Researcher: The surface this nanobody covers is a patch of helices and loops, mixing acidic and nonpolar side chains, on a Pasteurellaceae NTP pyrophosphohydrolase MazG-like domain-containing protein.

Target: MQQLIKNIEQWAENRNLINGSTPQKQMLKLMEEFGELCGGIARNNPEMIKDAIGDCFVVLVILRKQCKLDEELVYDIHCDNFQDYITSVISSLAQINESLGWDNITVECEISAVVGWLDYIAEYYNLNFQDCIAHAYDQIKDRKGKMIDGVFVKEEDL

Starting nanobody: QVQLVESGGGLVQAGGSLRLSCAASRRLDNIILNAWFRQAPGKEREFVAKIFVARGVTTYGDSVKGRFTISRDNAEYLVYLQMDSLKPEDTAVYYCAAYVVDKDGGYYTRYLYWGQGTQVTVSS

Computed backbone of the complex, before any changes:
Amino acid sequence: MQQLIKNIEQWAENRNLINGSTPQKQMLKLMEEFGELCGGIARNNPEMIKDAIGDCFVVLVILRKQCKLDEELVYDIHCDNFQDYITSVISSLAQINESLGWDNITVECEISAVVGWLDYIAEYYNLNFQDCIAHAYDQIKDRKGKMIDGVFVKEEDL
Amino acid sequence: QVQLVESGGGLVQAGGSLRLSCAASRRLDNIILNAWFRQAPGKEREFVAKIFVARGVTTYGDSVKGRFTISRDNAEYLVYLQMDSLKPEDTAVYYCAAYVVDKDGGYYTRYLYWGQGTQVTVSS
């Protein structure tokens, strides 16, 4: 886990995503990836769920680094009821967004809660959480492109 | 109304030790995180230490790593800051904080509680 996080952070630094983009833009990306997770759940599609879990995690790692939350990511949050995921994650995302630039305690705690839900959802669908993250990292590790207006644009979209 | 109350502050010589305690005025069952911050006169508030309640994972500010230890008595709902090898630059008002998320019938309510602070003075 920690090595995957370090790899994602290094990838983002190498592409200037930490200082060349904003937490607000990462929140938009997070909303997009969570929407894809919900789409996978709605379709009962494990492959979509796996991809979206990994992508959400990558976005959250980048967001943490942008907020200078460099300490160990804690995500062992009690999730007792799968049916609570939509309300719980939406509530956490709202709190993260309201707290950016103000309250890093809230941002840290709510990011940890979202990651805890990603882990729980993975287990619910018989997926390995680290495999979801490794899959997402494998897809981005050699990705080329450049920063345009604070957004990383893939080479094929230029 | 919930109040956090710090205790254990005071005057200590450099190289000495102090143990701060933090208690809530009533029991808080849904604490996600406890933290300590400090503020010296004319300076911004500085992060000192935090503990995530679920697994007891701790992190520290760079200026206190290896000298300070945050801990929690889960049964008594008490939070401690053990401060060893104290230096004059540790002189500040120390504040405890608690982040609480209550879930009731699908409603989420978030509370960030702060204590009033306790003075720590380290003399040379």

Modeller: The structures are computed, so every effect on binding is a prediction rather than a measurement. Numbering runs sequentially along each chain, without an antibody scheme.

Researcher: The first step swaps L112->I in the binder's CDR3. Is the predicted effect on affinity positive, negative or null?

Modeller: Negative. Leucine rests against target I105, whereas isoleucine only grazes target D103 and T106. Both are hydrophobic, so shape probably matters: isoleucine branches closer to the backbone.

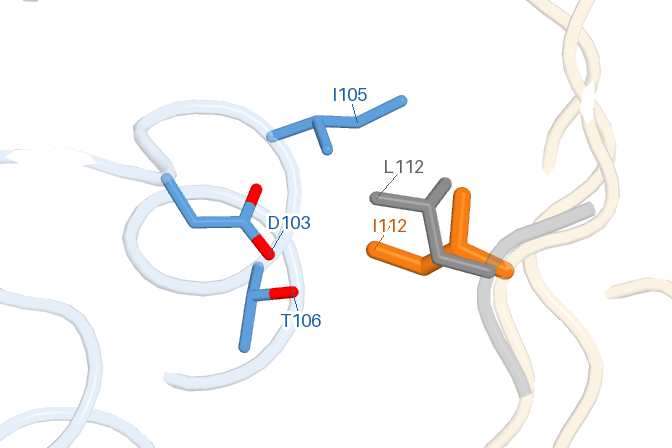
L112->I near target D103, I105 and T106, with the old side chain gray, the new one orange and target residues blue. Only one of the repeated predictions is pictured each time, with dashes for its possible hydrogen bonds; the discussion ignores those that don't recur across predictions.

Researcher: Can K103->N, also in CDR3, out-bind the current lead?

Modeller: No, it is predicted to fall short. Lysine forms a salt bridge with target D84. The shorter, neutral asparagine hardly reaches it, which suggests the charge pairing is useful.

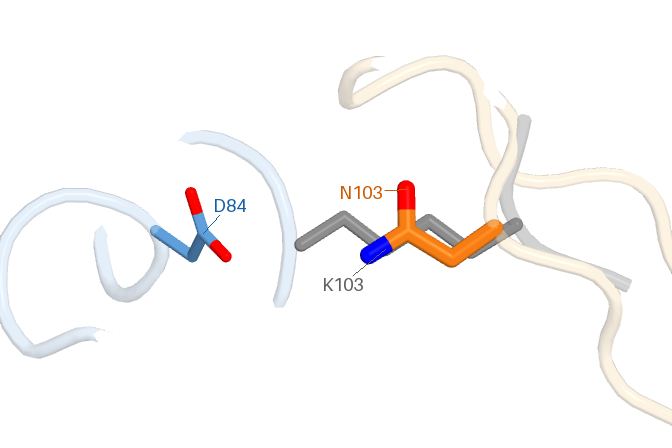
K103->N beside target D84.

Researcher: Does R110->Y in CDR3 retain less affinity?

Modeller: Yes, far less in the prediction. Arginine hydrogen-bonds to target S91, lies against Q95 and forms a salt bridge with target E110. Tyrosine cannot supply that charge, and the variant has no reliable placement on the target.

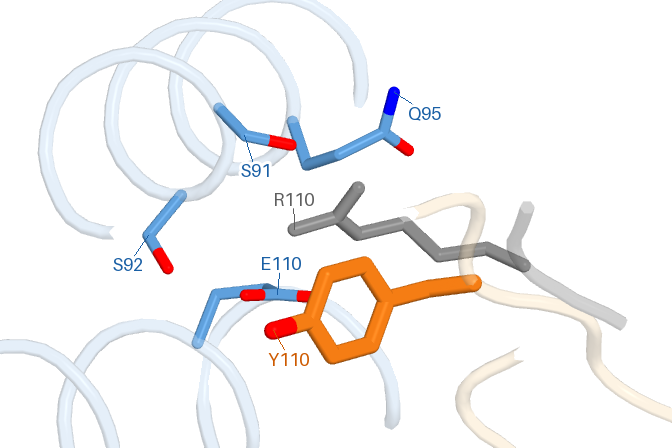
R110->Y, laid onto the earlier pose, with target S91, S92, Q95 and E110.

Researcher: How does L112->A in CDR3 compare with the current lead?

Modeller: Its predicted affinity is lower. Alanine is apparently too short to reach target I105 and makes no lasting contact. Binder Y108 picks up target D84, but binder Y99 loses its hydrogen bond to target E110.

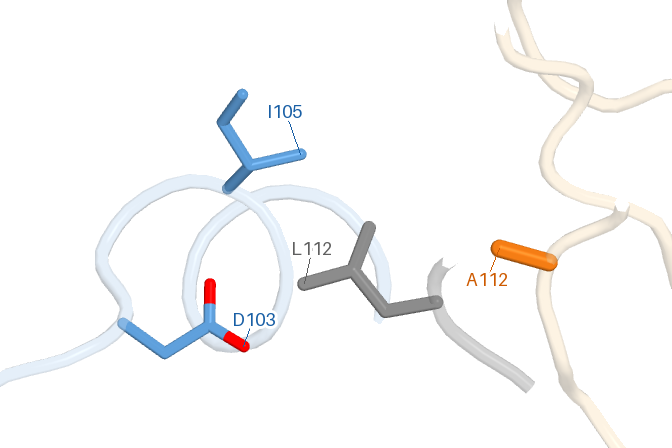
L112->A near target D103 and I105.

Researcher: What effect does Y99->T in CDR3 have?

Modeller: A strongly negative one is predicted. Tyrosine lies across target I105, T106, C109 and E110, and hydrogen-bonds to that glutamate. Threonine keeps a hydroxyl but probably lacks the reach and breadth, and no dependable complex emerges.

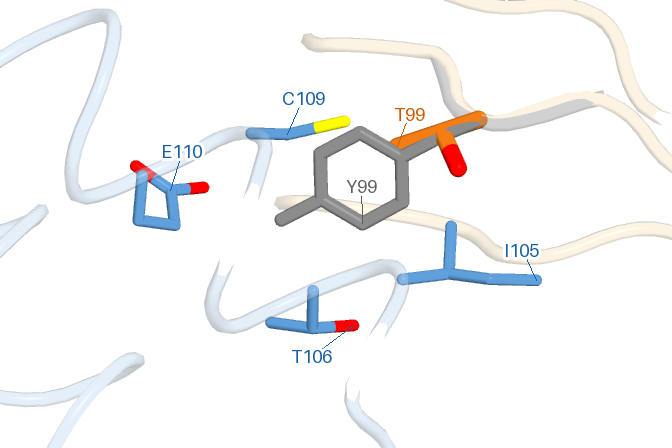
Y99->T, laid onto the earlier pose, with target I105, T106, C109 and E110.

Researcher: Can A54->R in CDR2 out-bind the current lead?

Modeller: Yes, it is predicted to, and it becomes the current lead. Alanine only brushes target D76. Arginine lies against it, forms a salt bridge with it and hydrogen-bonds to the backbone of target I77. Binder V101 also gains contact with target H78. A long, positive side chain seems to suit this acidic loop.

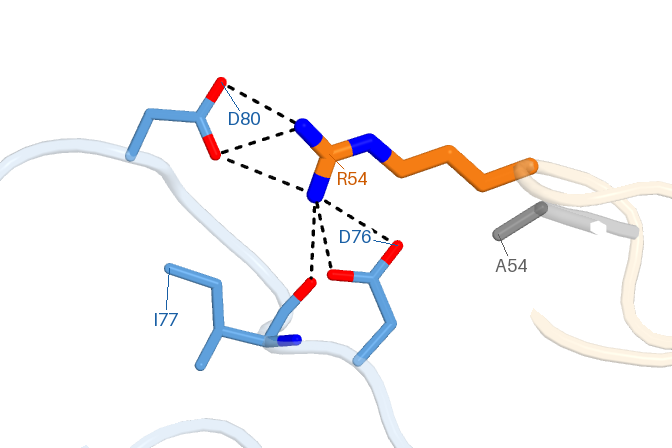
A54->R with target D76, I77 and D80.

Researcher: Does L33->Q in CDR1 retain less affinity than that design?

Modeller: No, it is predicted to hold more, so the swap is kept. Both side chains touch target C109. Elsewhere, binder F52 trades target E108 for Y75, D76 and S112, while binder Y99 leaves target I105. The interface may settle differently, but the contacts do not clearly explain the gain.

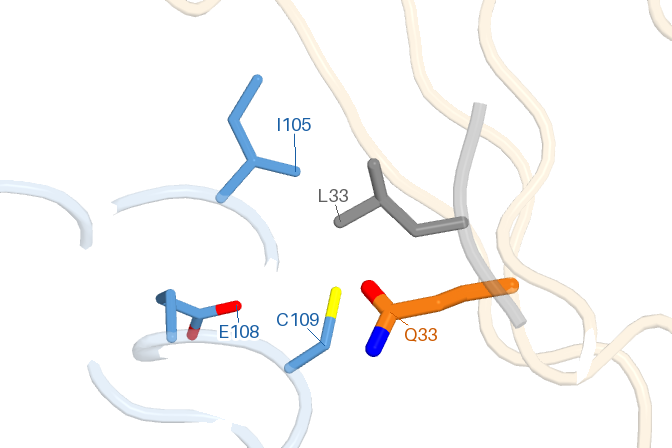
L33->Q with target I105, E108 and C109.

Researcher: How does pairing I32->F in CDR1 with Y107->K in CDR3 compare?

Modeller: It outperforms the current lead in the prediction, and both swaps carry forward. Isoleucine touches target H78, while the broader phenylalanine ring also covers D76, I77 and A113. Binder position 107 has no persistent contact before or after. The backbone of binder R55 gains a hydrogen bond to target D76, and binder R110 gains one to target S92. The ring may fill space and the lysine may complement an acidic target, but their contributions cannot be separated.

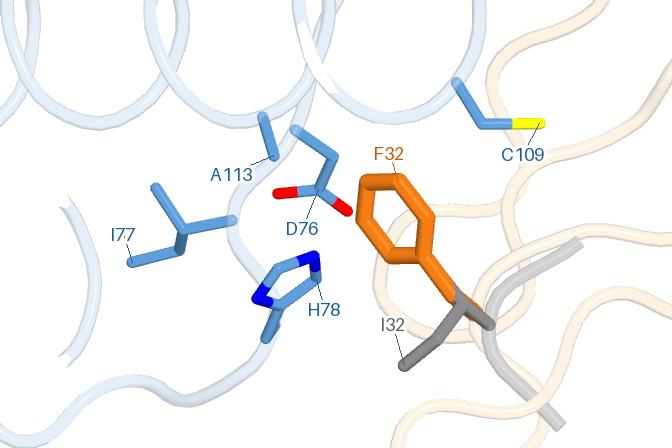
I32->F with target D76, I77, H78, C109 and A113.

Researcher: Is the effect of R55->L in CDR2 with V101->D in CDR3 positive, negative or null?

Modeller: Strongly negative, as modelled. Binder R55 hydrogen-bonds to the backbone of target Y75 and engages D76 through a salt bridge, packing and its own backbone. Binder V101 touches target H78. The variant has no trustworthy placement. Removing a positive charge and adding a negative one could each hurt near this acidic loop.

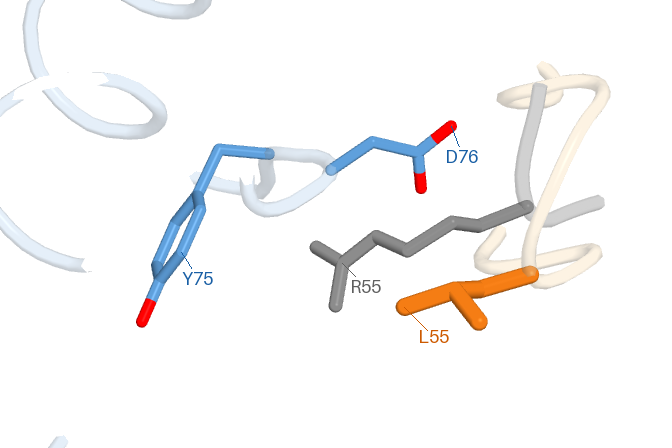
R55->L with target Y75 and D76.

Researcher: Can R55->Q in CDR2 with L112->S in CDR3 out-bind the current lead?

Modeller: No, it is predicted to fall far short, and its position on the target is uncertain. Glutamine can hydrogen-bond but cannot form a salt bridge with target D76, and serine offers little nonpolar surface to target I105. Either could account for the loss.

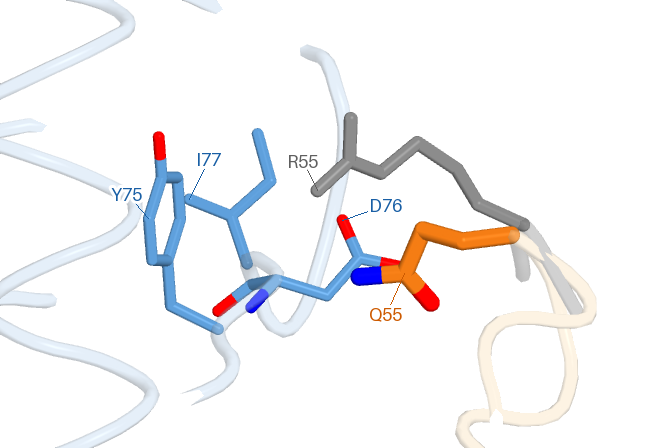
R55->Q, laid onto the earlier pose, with target Y75, D76 and I77.

Researcher: Does R55->S in CDR2 with Y108->K in CDR3 retain less affinity?

Modeller: Yes, far less is expected, and no convincing complex appears. The swaps remove both the arginine that pairs with target D76 and the ring lying along target T87, S88 and S91. Binder R55 looks valuable, but each of these replacements comes with another swap, so its share is unknown.

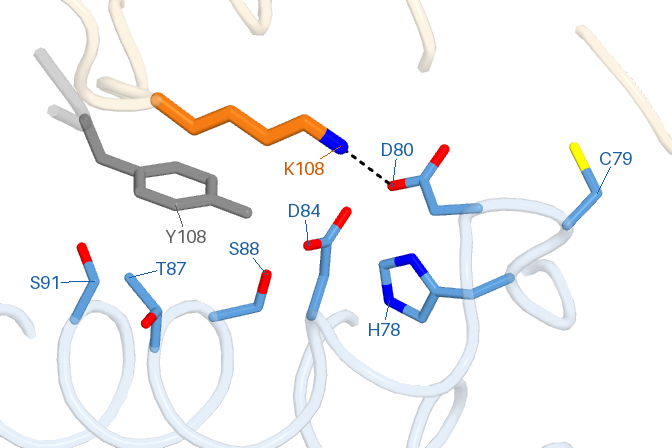
Y108->K with target D84, T87, S88, S91 and neighboring residues.

Researcher: How does R54->I in CDR2 with Y108->W in CDR3 compare?

Modeller: Its predicted affinity falls far below the current lead's. Isoleucine hydrogen-bonds to target D76 through its backbone, but the salt bridge is gone. Tryptophan keeps target T87 and S88, leaves S91, and reaches D80 and D84, hydrogen-bonding to the latter. Binder R55 gains target I77 but loses its bond to Y75, and binder F32 leaves target D76. A looser hold on that loop may outweigh the new contacts, though neither swap is isolated.

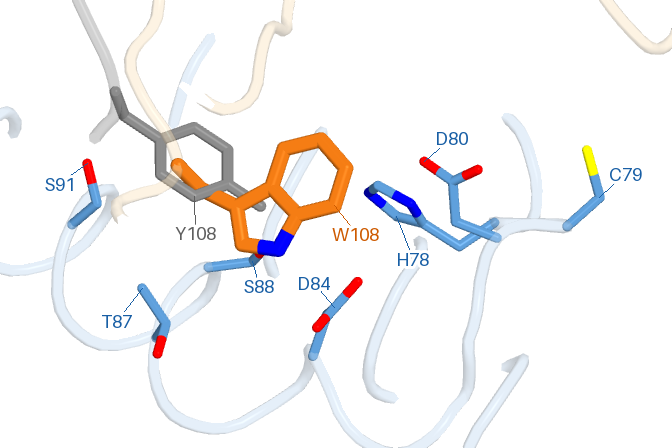
Y108->W with target D80, D84, T87, S88 and S91.

Researcher: What effect does F52->H in CDR2 have?

Modeller: The prediction is strongly negative. Phenylalanine nestles against target V74, Y75, D76 and S112. Histidine is also aromatic, but smaller and more polar, and the variant cannot be placed with confidence. This spot seems to prefer a nonpolar ring.

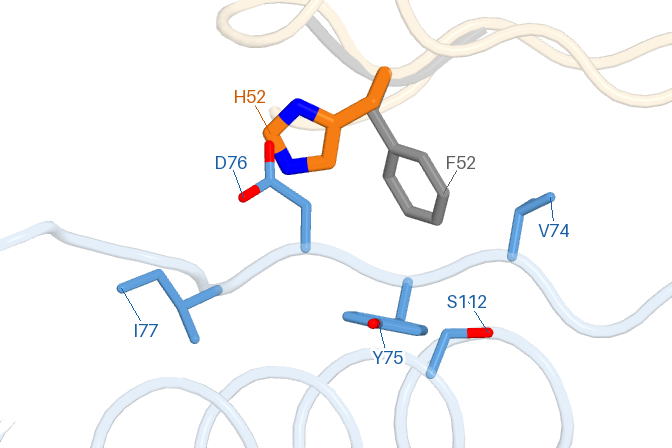
F52->H, laid onto the earlier pose, with target V74, Y75, D76 and S112.

Researcher: Can Y99->L in CDR3 out-bind the current lead?

Modeller: No, it is predicted to fall well short, with no reliable binding arrangement. Tyrosine now covers target T106, C109 and E110. Leucine has neither its flat ring nor a hydroxyl for the glutamate, so hydrophobic bulk alone appears insufficient.

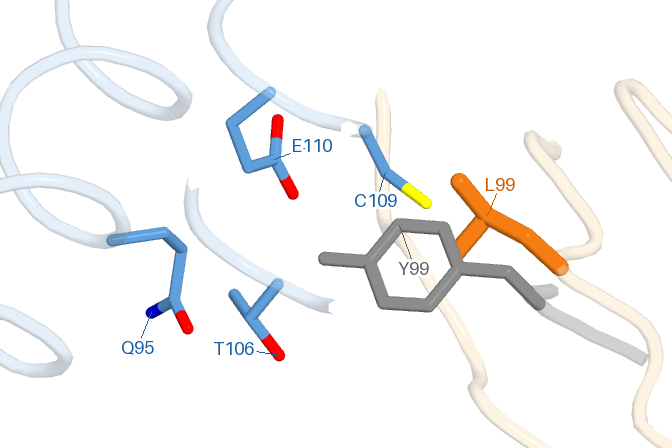
Y99->L with target Q95, T106, C109 and E110.

Researcher: Does R110->K in CDR3 retain less affinity?

Modeller: Yes, much less is predicted, and the placement becomes uncertain. Arginine hydrogen-bonds to target S91 and S92, touches Q95 and pairs with target E110. Lysine keeps the charge, so the likely missing feature, as with tyrosine, is arginine's flat guanidinium group, which can bond in several directions at once.

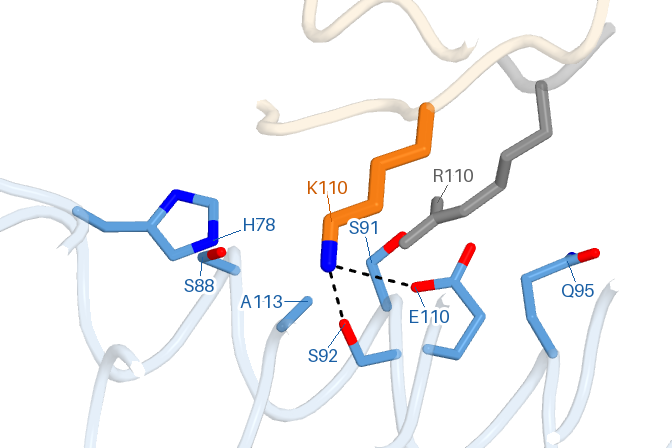
R110->K with target S91, S92, Q95 and E110.

Researcher: How does L112->S in CDR3 compare on its own?

Modeller: It falls far short in predicted affinity. Serine gives up target I105 without finding another steady partner, and binder T59 loses a hydrogen bond to target E72. This swap alone could therefore explain the poor result of its pairing with R55->Q. With isoleucine and alanine, it suggests that both nonpolar bulk and leucine's shape matter.

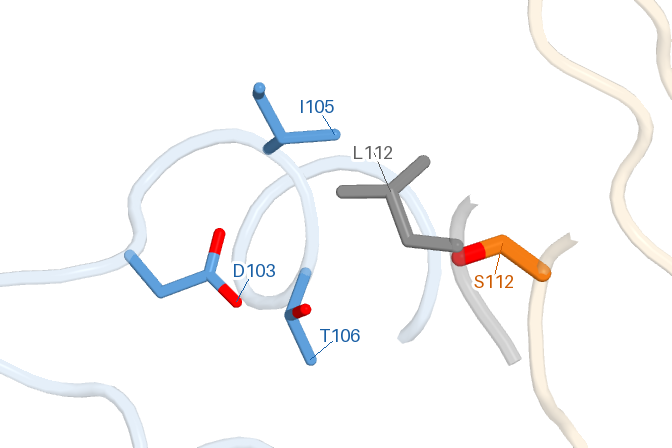
L112->S near target D103, I105 and T106.

Researcher: Is the effect of Y99->R in CDR3 positive, negative or null?

Modeller: Negative, and by a wide predicted margin. Arginine could in principle pair with target E110, yet no dependable complex emerges. Like threonine and leucine, it presumably cannot match a ring that lies across target T106 and C109 while presenting a hydroxyl to the glutamate.

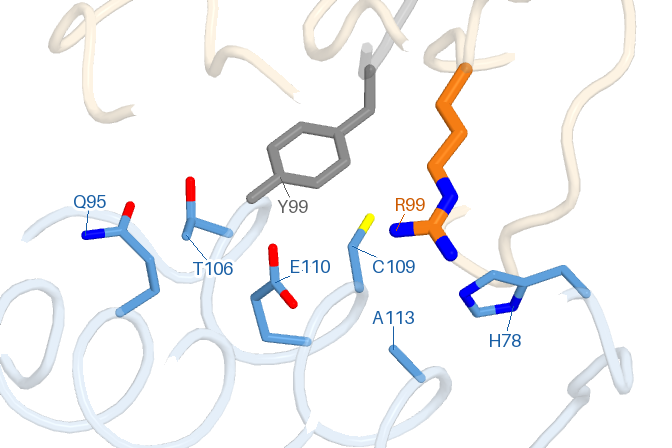
Y99->R with target Q95, T106, C109 and E110.

Researcher: Which design is best overall?

Modeller: The one carrying I32->F, L33->Q, A54->R and Y107->K. It is predicted to bind far better than the start, with a confidently modelled interface.

Its sequence: QVQLVESGGGLVQAGGSLRLSCAASRRLDNIFQNAWFRQAPGKEREFVAKIFVRRGVTTYGDSVKGRFTISRDNAEYLVYLQMDSLKPEDTAVYYCAAYVVDKDGGKYTRYLYWGQGTQVTVSS

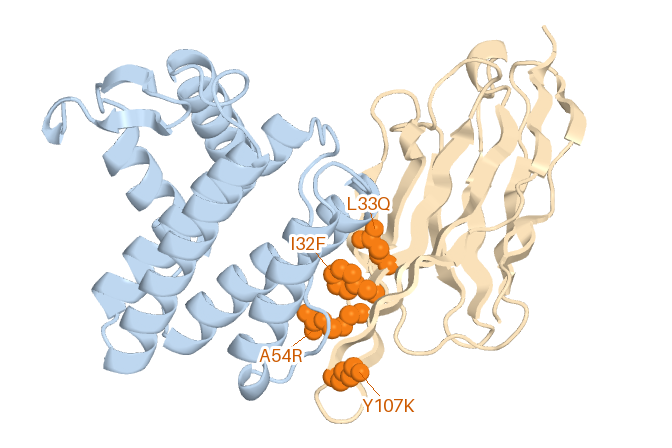
The whole final complex, with the target pale blue, the binder pale orange and side chains that differ from the start as orange spheres.

Researcher: What does this target want from a binder?

Modeller: The predictions favor positive charge and nonpolar rings against the target loop from V74 to H78. That means binder R54 and F52, and probably R55 and F32, whose evidence comes from paired swaps. Binder Q33 is preferred over leucine beside target C109, for unclear reasons.

Along the helices, they favor binder Y99 across target T106, C109 and E110, binder R110 linking target S91, S92 and E110, and binder K103 opposite target D84. Target I105 suits a nonpolar partner, with binder L112 joined there by framework F37 and W114. Binder V101, Y108 and K107 belong to the best design, but their separate worth is unresolved.

The predictions argue against removing positive charges that face the target's acidic residues, and against shrinking the side chains that cover its nonpolar patches. Even similar replacements are disfavored at the binder's main contacts: isoleucine for L112, histidine for F52 and lysine for R110.